# Designing an antibody Fv against hydroxymethylpyrimidine/phosphomethylpyrimidine kinase

A surface that mixes charged and nonpolar groups poses a chemical problem: a binder must cover the nonpolar parts while giving partners to the charges that it takes out of water. The site considered here, on hydroxymethylpyrimidine/phosphomethylpyrimidine kinase from Bacillota, was such a surface. All structures and effects described below were computed, and none came from measurement.

Target sequence: MKTVLSIAGTDPSGGAGIQADLKAMTMNGVFAMSAVTALVVQNTTGVKEIIEMTPAFLGAQIDAVFEDIPPDAVKIGMVASCRLIKKIAERLRIYQAKTLW

Starting Fv: VH: EVQLQESGPSLVKPSQTLSLTCSVTGDLVSSGRRSWIRKFPGNKLEYMGYIYPLARTGYHPSLKSRISITRDTSKNQYYLQLNSVTTEDTATYYCARGGLDYWGQGTSVTVSS VL: DIVLTQSPATLSVTPGDSVSLSCRASQSIYEGLHWYQQKSHESPRLLIKYASERLSGIPSRFSGSGSGTDFTLSINSVETEDFGMYFCQQAGNRLTTFGGGTKLEIK

Structure prediction before any mutation:
């Protein structure tokens, strides 16, 4: 079974973000894992509040996945924070991870 | 409280198979990567291989033809089997989990006639 | 394929001295280096992850630095409990490698 890590923010409506990624991957027979970049207060009418993860906490999530079930590939969602993008890139180059579009 | 404990013979004759057990308590053996590492005389460490929760294994290239790592979830144990040992396999053998942040106490194995 | 070369092989110091231990990688591993301590009759203990990230419970006198190919573990004011072997390890690969070790011993 292929394994994939999704690195993205939440979407409580389930239409995007981690929720959508996990659903799509599971429906395609992939063992799906996640690392959350932000918790979002959101519904179909818009985004009301965002709690962004620190780079350290995001890094720890990525490490926990790679130390346990190293993904065959990584999908990166929308990440607006430059400091989170830098942390993601740092870890993925250490792990020599294969990225998806 | 998580504990890993190695067990097995302390003496094995050349050409025989070395079999070691790692007993896991306070954790599920199927939860997380499980590794075997050995330390040779002279303080050199070698990462021997692993087994993942999804049962995929990987082995050091020099050992690939004679090593096997397996697990038994009902006994909460995982195992090292190293075939056709020589005196160069004399070492202290450790089991460890995850990113090697938690190790067993190690078990000393001598390969001698 | 990646070789980690630790130097010096042995450091003899007096408690209170400050020391630096070196680990050099044969090619860039970015920040992907861990440091371990192993005292006599004990299992290895992880001190530093990813070149500079000290684990909870590790004394602040331990620090790590470096990236790419050159890495340093520093111990500010060595204490008697710090004597033993120190190993670097390549992070990030499924099959990892260790350096040859540096022995820190009392002068």
């Amino acid at each position: 079974m292929k394994t994939v890590l999704s690195i993205a923010g939440t979407d409580p409506s389930g239409g995007a973000g981690i929720q959508a990624d996990l659903k799509a991957m599971t429906m395609n027979g992939v063992f799906a894992m996640s690392a959350v970049t932000a918790l979002v207060v959101q519904n179909t009418t818009g985004v009301k509040e965002i709690i962004e993860m620190t780079p350290a906490f995001l890094g720890a999530q990525i490490d926990a996945v790679f130390e346990d079930i190293p993904p065959d590939a990584v999908k990166i969602g929308m990440v607006a924070s430059c400091r989170l993008i830098k942390k993601i890139a740092e870890r993925l180059r250490i792990y020599q991870a294969k990225t998806l579009w | 409280e998580v504990q890993l404990q190695e067990s097995g013979p302390s003496l094995v004759k050349p050409s025989q198979t070395l079999s070691l057990t790692c007993s896991v308590t306070g954790d599920l053996v199927s939860s997380g990567r499980r590794s075997w590492i050995r330390k040779f005389p002279g303080n050199k460490l070698e990462y021997m291989g692993y087994i993942y929760p999804l049962a995929r294994t990987g082995y050091h290239p020099s050992l690939k033809s004679r090593i096997s790592i397996t697990r038994d979830t009902s006994k909460n144990q995982y195992y090292l089997q190293l075939n056709s040992v020589t005196t160069e396999d004399t070492a202290t053998y450790y089991c460890a989990r995850g990113g090697l942040d938690y190790w067993g106490q190690g078990t000393s194995v001598t390969v001698s006639s | 394929d990646i070789v980690l070369t630790q130097s010096p092989a042995t450091l003899s110091v007096t408690p209170g001295d400050s020391v630096s231990l070196s680990c050099r990688a044969s090619q860039s591993i970015y920040e992907g280096l861990h440091w371990y301590q192993q005292k006599s009759h004990e299992s290895p203990r992880l001190l530093i992850k990813y070149a500079s990230e000290r684990l909870s419970g590790i004394p602040s006198r331990f620090s790590g630095s470096g990236s790419g190919t050159d890495f340093t573990l520093s111990i500010n004011s060595v204490e008697t409990e710090d004597f033993g072997m120190y190993f670097c390890q390549q992070a990030g690969n499924r099959l990892t490698t260790f350096g040859g070790g540096t022995k820190l011993e009392i002068k």

Residues are numbered sequentially along each chain, and binder residues are labelled VH or VL. In the starting model, VH loops lay against target Phe31 and the stretch from Asp68 to Asp72. VL covered a helical patch that included target Asp63, Glu67, Arg91, Ile94 and Tyr95, and also reached Pro70 and Asp72. Each candidate was made from the best design so far, called the baseline, and compared with it.

1. VL G32L put a branched side chain on a CDR-L1 glycine that only grazed target Ile94. The candidate scored far below the baseline and was set aside. It could not be placed reliably on the target, so its contacts were unknown. Leucine may have needed more room than was available, or the loop may have depended on the backbone freedom of glycine.

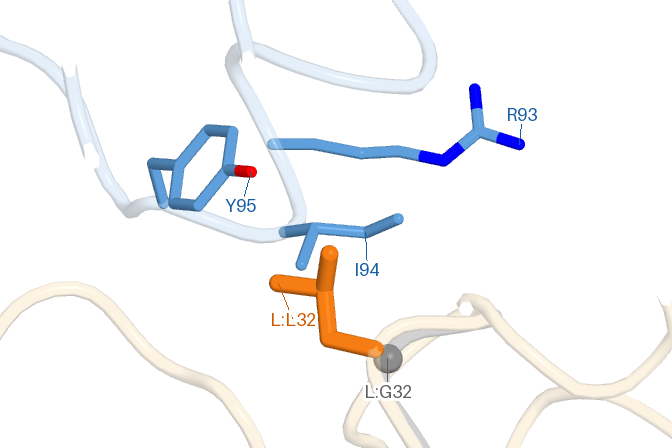
VL G32L is overlaid on the baseline pose near target Arg93, Ile94 and Tyr95, with the old residue gray, the new one orange and the target residues blue. These views use one predicted model apiece and draw its polar contacts as dashes; a bond that most other predictions lack is treated as absent in the text.

2. VL N93P replaced a CDR-L3 asparagine in light contact with target Gln96. This substitution was predicted to improve binding, and it entered the baseline. The proline only brushed target Ile94 and Gln96, so direct packing explained little. Because its ring restricts backbone rotation, proline may have held the loop in a shape suited to the site.

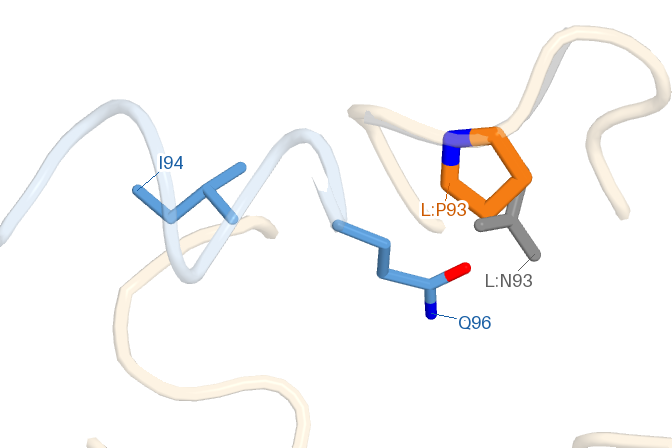
VL N93P is shown with target Ile94 and Gln96.

3. VL I29F + VL Y50D changed an isoleucine at the edge of target Ile94 and a CDR-L2 tyrosine that lay against target Asp63, Arg91 and Ile94 and hydrogen-bonded to Tyr95. The candidate was predicted to bind far more weakly and was dropped. No dependable complex emerged. Trading a broad ring for a short carboxylate near target Asp63 probably cost packing and added repulsion, although the new phenylalanine could also have disturbed CDR-L1.

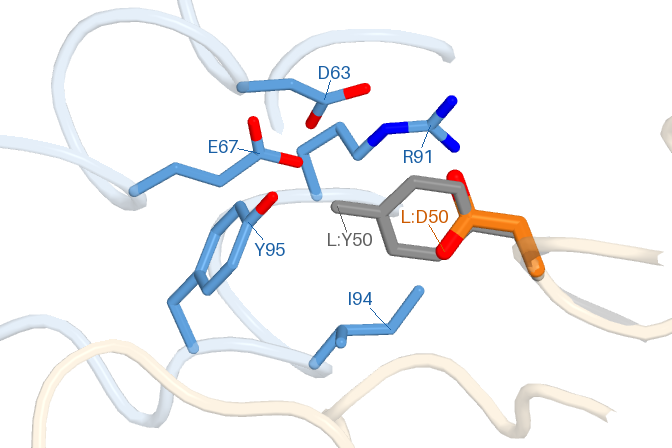
VL Y50D is overlaid on the baseline pose among target Asp63, Glu67, Arg91, Ile94 and Tyr95.

4. VH R56K + VL Y30E altered a CDR-H2 arginine, which formed a salt bridge with target Asp72 and a hydrogen bond to the Met1 backbone, and a CDR-L1 tyrosine resting on target Arg93. The pair scored far below the baseline, which stood. The binding geometry became uncertain. Lysine kept the charge but lacked arginine's spread of hydrogen-bond donors, while glutamate removed an aromatic face near acidic target Glu90. Either could have been responsible.

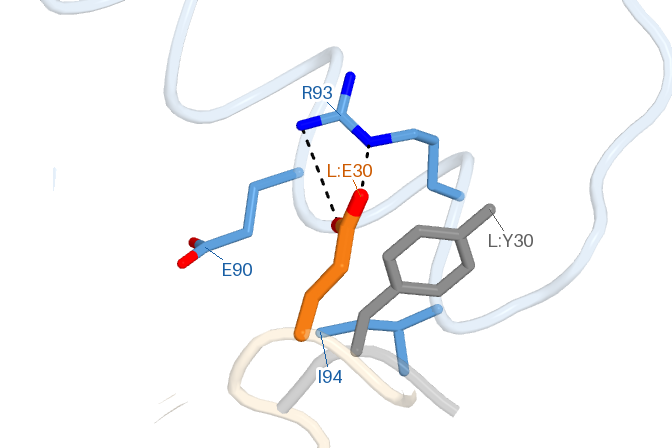
VL Y30E is shown with target Glu90, Arg93 and Ile94.

5. VH Y52N + VL Y30E replaced two tyrosines, the first lying on target Pro70 and the second on target Arg93. These substitutions were predicted to impair binding severely and were not kept. Again the model gave no trustworthy arrangement. Suspicion fell on VL Y30E, shared with the preceding candidate, but it was never tested alone.

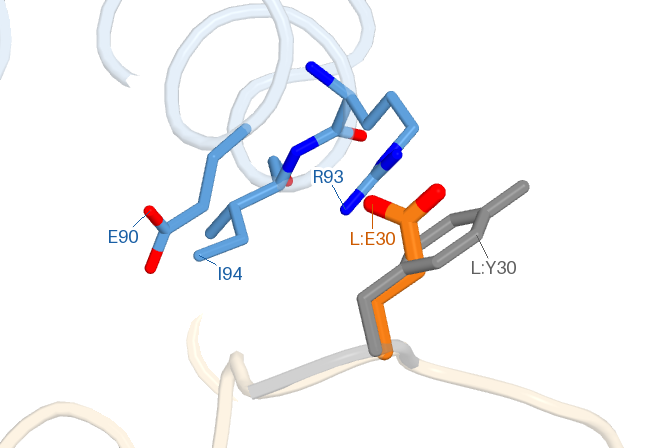
VL Y30E is overlaid on the baseline pose beside target Glu90, Arg93 and Ile94.

6. VL Y50S + VL G92H exchanged the tyrosine that contacted target Asp63, Arg91, Ile94 and Tyr95, along with a CDR-L3 glycine that skimmed the last two. The candidate scored below the baseline and was discarded. The serine scarcely reached target Arg91 and Ile94, whereas the histidine packed against Tyr95 and Gln96. VL Lys49 gained a salt bridge to target Asp63, and VL Pro93 met target Tyr95. However, VH Leu54 lost its packing on target Phe31, VH Arg56 its bond to target Met1, and VL Arg94 its salt bridge to target Asp72. The new contacts apparently did not make up for these losses and the missing ring.

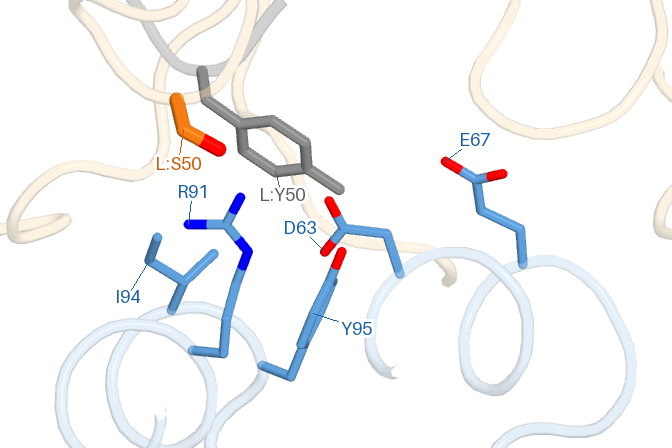
VL Y50S is shown with target Asp63, Glu67, Arg91, Ile94 and Tyr95.

7. VH R33K + VH P53K replaced a CDR-H1 arginine that lightly touched target Glu67 and Asp68, and a CDR-H2 proline seated on target Asp68 and Ile69. Predicted binding was far weaker, and the baseline remained. No reliable contacts could be assigned. Extra positive charge near an acidic patch was thus no guarantee of improvement, perhaps because the proline's compact shape and rigid backbone mattered more.

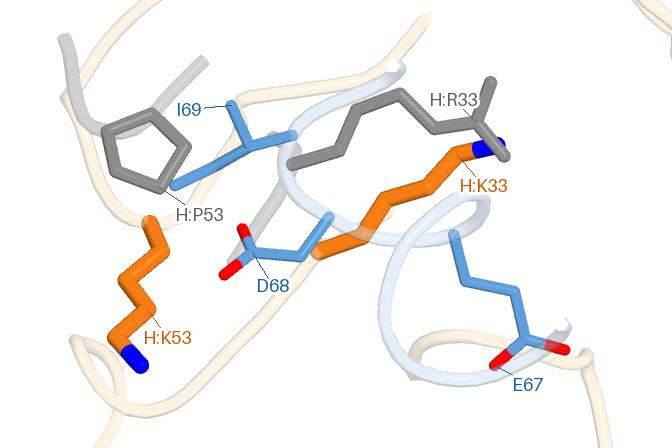
VH R33K and VH P53K are shown with target Glu67, Asp68 and Ile69.

8. VH Y52D + VL E53Q removed the tyrosine lying on target Pro70 and neutralized a CDR-L2 glutamate that formed a salt bridge with target Arg91. The candidate was predicted to bind far more tightly and became the baseline. Both new residues made only marginal contact, the aspartate with target Asp68, Ile69 and Pro70 and the glutamine with Arg91. The gains appeared elsewhere: VH Arg33 packed against target Asp68, and VH Arg56 exchanged its bond to target Met1 for hydrogen bonds to Thr3 and the Pro70 backbone. The small acidic residue may have helped these arginines settle. Glutamine may also have eased repulsion from target Asp63 and Glu90, which lay near the glutamate in the starting model. The two contributions could not be separated.

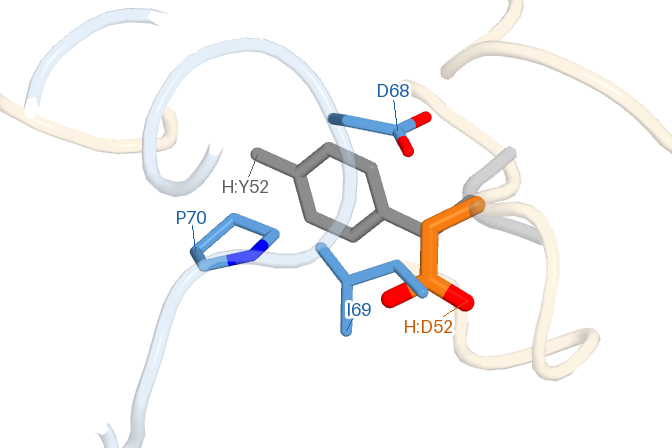
VH Y52D is shown with target Asp68, Ile69 and Pro70.

9. VH R56H + VL P93V changed the arginine that now engaged target Thr3, Pro70 and Asp72, and the proline bordering target Ile94 and Gln96. The combination was predicted to impair binding and was not retained. Valine packed against target Gln96, but histidine made only a hydrogen bond to the target Met1 backbone. This shorter, mostly neutral side chain probably could not replace the arginine's network, and the loss of proline's rigidity may have added to the cost.

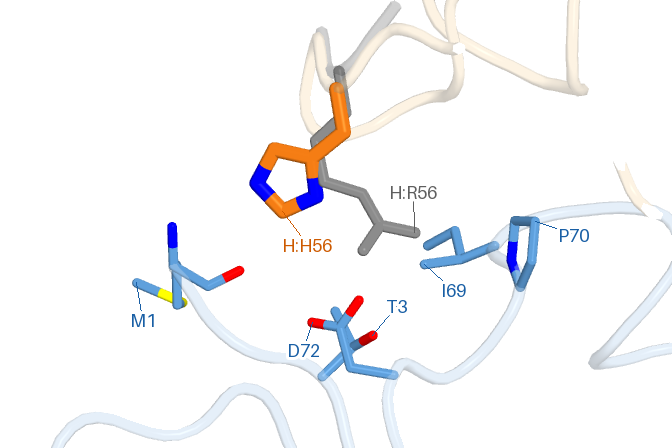
VH R56H is shown with target Met1, Thr3, Ile69, Pro70 and Asp72.

10. VH R33Y + VL E31F introduced two aromatic rings. The arginine had packed against target Asp68 and made a backbone hydrogen bond with it, while the glutamate had rested on target Ile94. Scoring far below the baseline, the candidate was set aside. Its position on the target was unresolved. Either ring might have crowded the interface, but there were no dependable contacts to settle the matter.

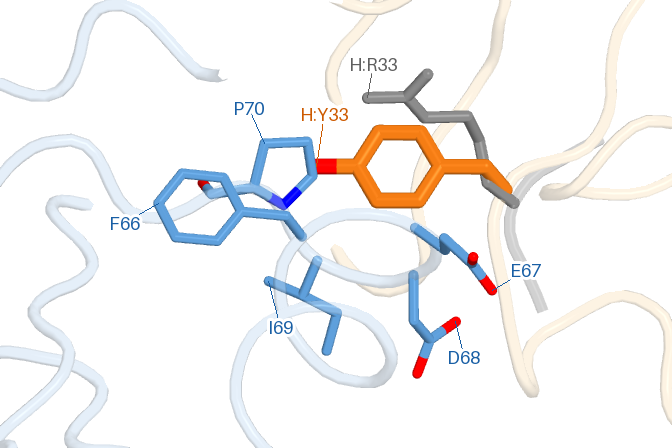
VH R33Y is overlaid on the baseline pose beside target Phe66 through Pro70.

11. VH L54F + VH R56K altered two CDR-H2 residues, a leucine against target Phe31 and Ile69 and the arginine bonded to target Thr3, Pro70 and Asp72. The candidate was predicted to bind far more weakly, so the baseline stood. Phenylalanine kept the leucine's partners and added target Thr3, while lysine kept only the Asp72 salt bridge. VL Arg94 also lost its bonds to target Asp72 and the Pro71 backbone. Preserving charge and extending packing seemed insufficient to offset the lost polar contacts.

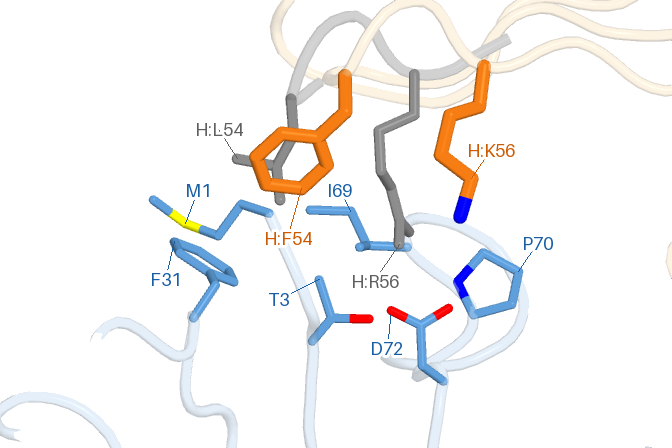
VH L54F and VH R56K are shown with target Met1, Thr3, Phe31, Ile69, Pro70 and Asp72.

12. VH D101A + VL S52K changed a CDR-H3 aspartate and a CDR-L2 serine, neither in lasting contact with the target. The pair scored above the baseline, and both substitutions were carried forward. The new residues had no stable target partners either, and VH Arg33 lost its backbone hydrogen bond with target Asp68, so contacts did not explain the gain. Both substitutions made the Fv more positive, which may have favored long-range attraction to the site's acidic residues.

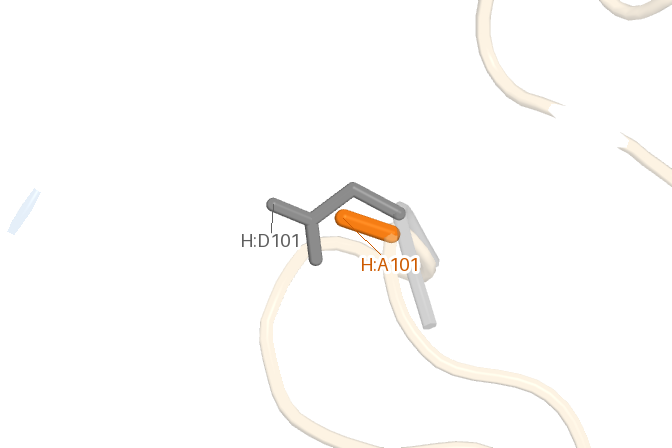
VH D101A is shown with no target residue close enough to be drawn.

13. VH R34W + VH A55E replaced a CDR-H1 arginine and a CDR-H2 alanine that had no persistent target contacts. The substitutions were predicted to impair binding and were dropped. Neither new residue engaged the target, but VH Gly32 lost its backbone hydrogen bond with target Asp68. Tryptophan may have shifted CDR-H1, or the more negative net charge may have been unfavorable.

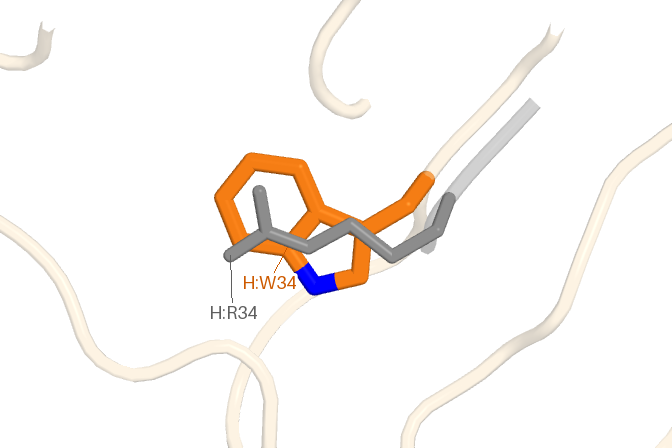
VH R34W is shown without target residues, as none lay within drawing range.

14. VH D52Y + VL Y50F restored tyrosine where aspartate skirted target Asp68, Ile69 and Pro70, and removed the hydroxyl from a tyrosine hydrogen-bonded to target Asp63 and Tyr95. The candidate was predicted to bind more weakly and was not kept. Phenylalanine still packed against target Asp63, Ile94 and Tyr95, but without the hydrogen bonds. VH Tyr52 again covered target Pro70, while VH Arg33 and VH Arg56 lost the contacts they had gained in candidate 8. This reversal suggested that VH Asp52 supported those arginines, although the missing hydroxyl could also account for the decline.

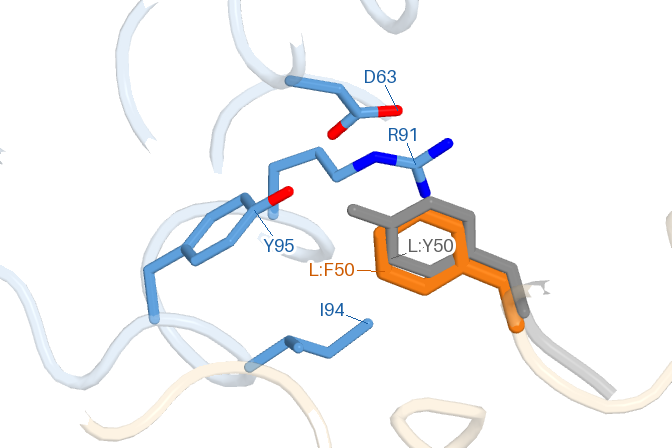
VL Y50F is shown with target Asp63, Arg91, Ile94 and Tyr95.

15. VH L54F + VH R56K recurred on the newer baseline, where the leucine still met target Phe31 and Ile69, and the arginine Thr3, Pro70 and Asp72. The candidate scored far below the baseline and was discarded. Phenylalanine added packing on target Met1 and Thr3, and VL Glu31 gained salt bridges to target Lys87 and Arg91, but lysine again held only Asp72. VL Arg94 kept its contacts this time, which pointed to the changes within CDR-H2 as the likelier common cause.

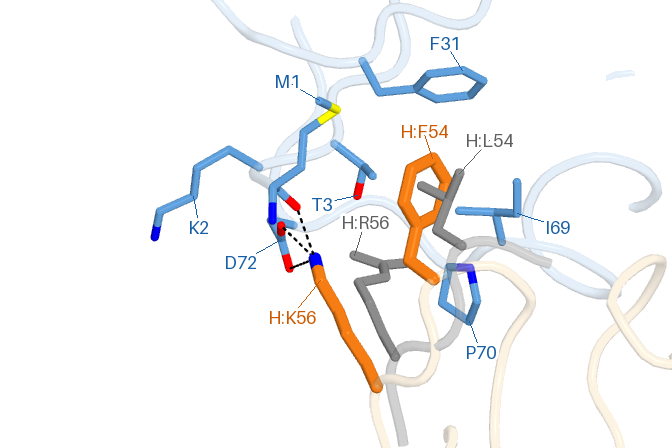
VH L54F and VH R56K are shown with target Met1, Lys2, Thr3, Phe31, Ile69, Pro70 and Asp72.

16. VL Q53A shortened a glutamine that just reached target Arg91. Predicted binding was essentially unchanged, and the baseline kept its glutamine. Alanine made no sustained contact, suggesting that the amide contributed little. Any benefit from the earlier VL E53Q therefore probably came from removing the negative charge.

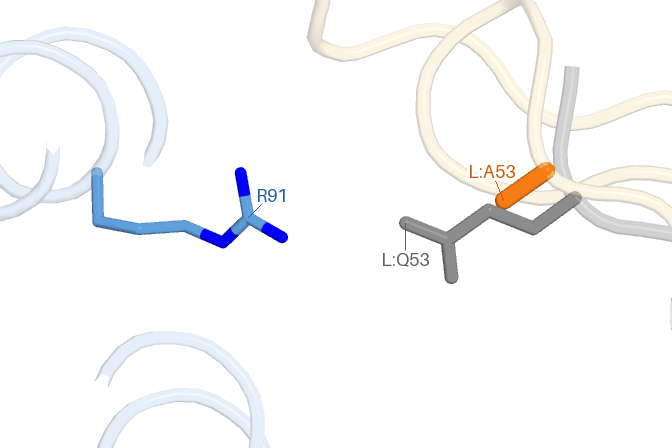
VL Q53A is shown with target Arg91.

The best design was candidate 12, which carried VH Y52D + VH D101A + VL S52K + VL E53Q + VL N93P. It was predicted to bind far more tightly than the starting Fv, and its interface was modelled with confidence.

Final Fv: VH: EVQLQESGPSLVKPSQTLSLTCSVTGDLVSSGRRSWIRKFPGNKLEYMGYIDPLARTGYHPSLKSRISITRDTSKNQYYLQLNSVTTEDTATYYCARGGLAYWGQGTSVTVSS VL: DIVLTQSPATLSVTPGDSVSLSCRASQSIYEGLHWYQQKSHESPRLLIKYAKQRLSGIPSRFSGSGSGTDFTLSINSVETEDFGMYFCQQAGPRLTTFGGGTKLEIK

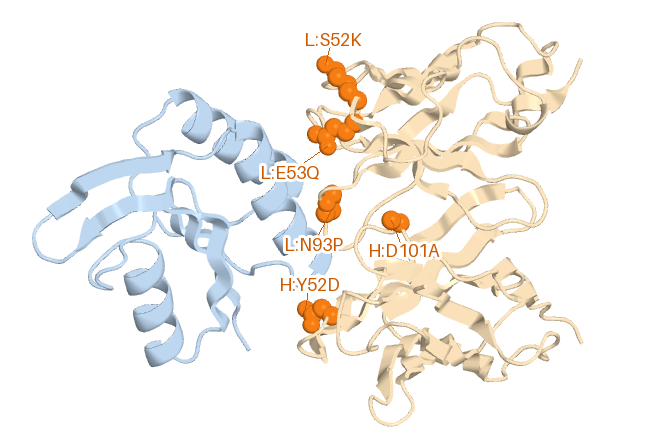
The final complex is shown with the target pale blue, the binder pale orange and the side chains that differ from the start as orange spheres.

The predictions favored a binder that held two parts of the site. Around the target loop, arginines supplied both charge and hydrogen bonds: VH Arg56 and VL Arg94 each paired with target Asp72 and bonded to the nearby backbone, and VH Arg56 also reached target Thr3. Beside them, VH Gly32 and VH Arg33 met target Asp68, while the nonpolar VH Pro53 and VH Leu54 together covered target Ile69 and Phe31. On the helices, VL Tyr50 offered a ring for target Ile94 and hydrogen bonds for Asp63 and Tyr95, supported by VL Tyr30 on target Arg93 and VL Lys49 paired with target Glu67.

Around these contacts, the predictions favored proline at VL 93, aspartate at VH 52 together with a neutral residue at VL 53, and a more positive periphery. They argued against bulk at VL 32, against replacing VH Arg56 even with lysine, and against giving up VH Arg33, VH Pro53 or either contacting VL tyrosine. Most of these preferences were inferred from paired substitutions, so they were firmer for the combinations than for any single residue.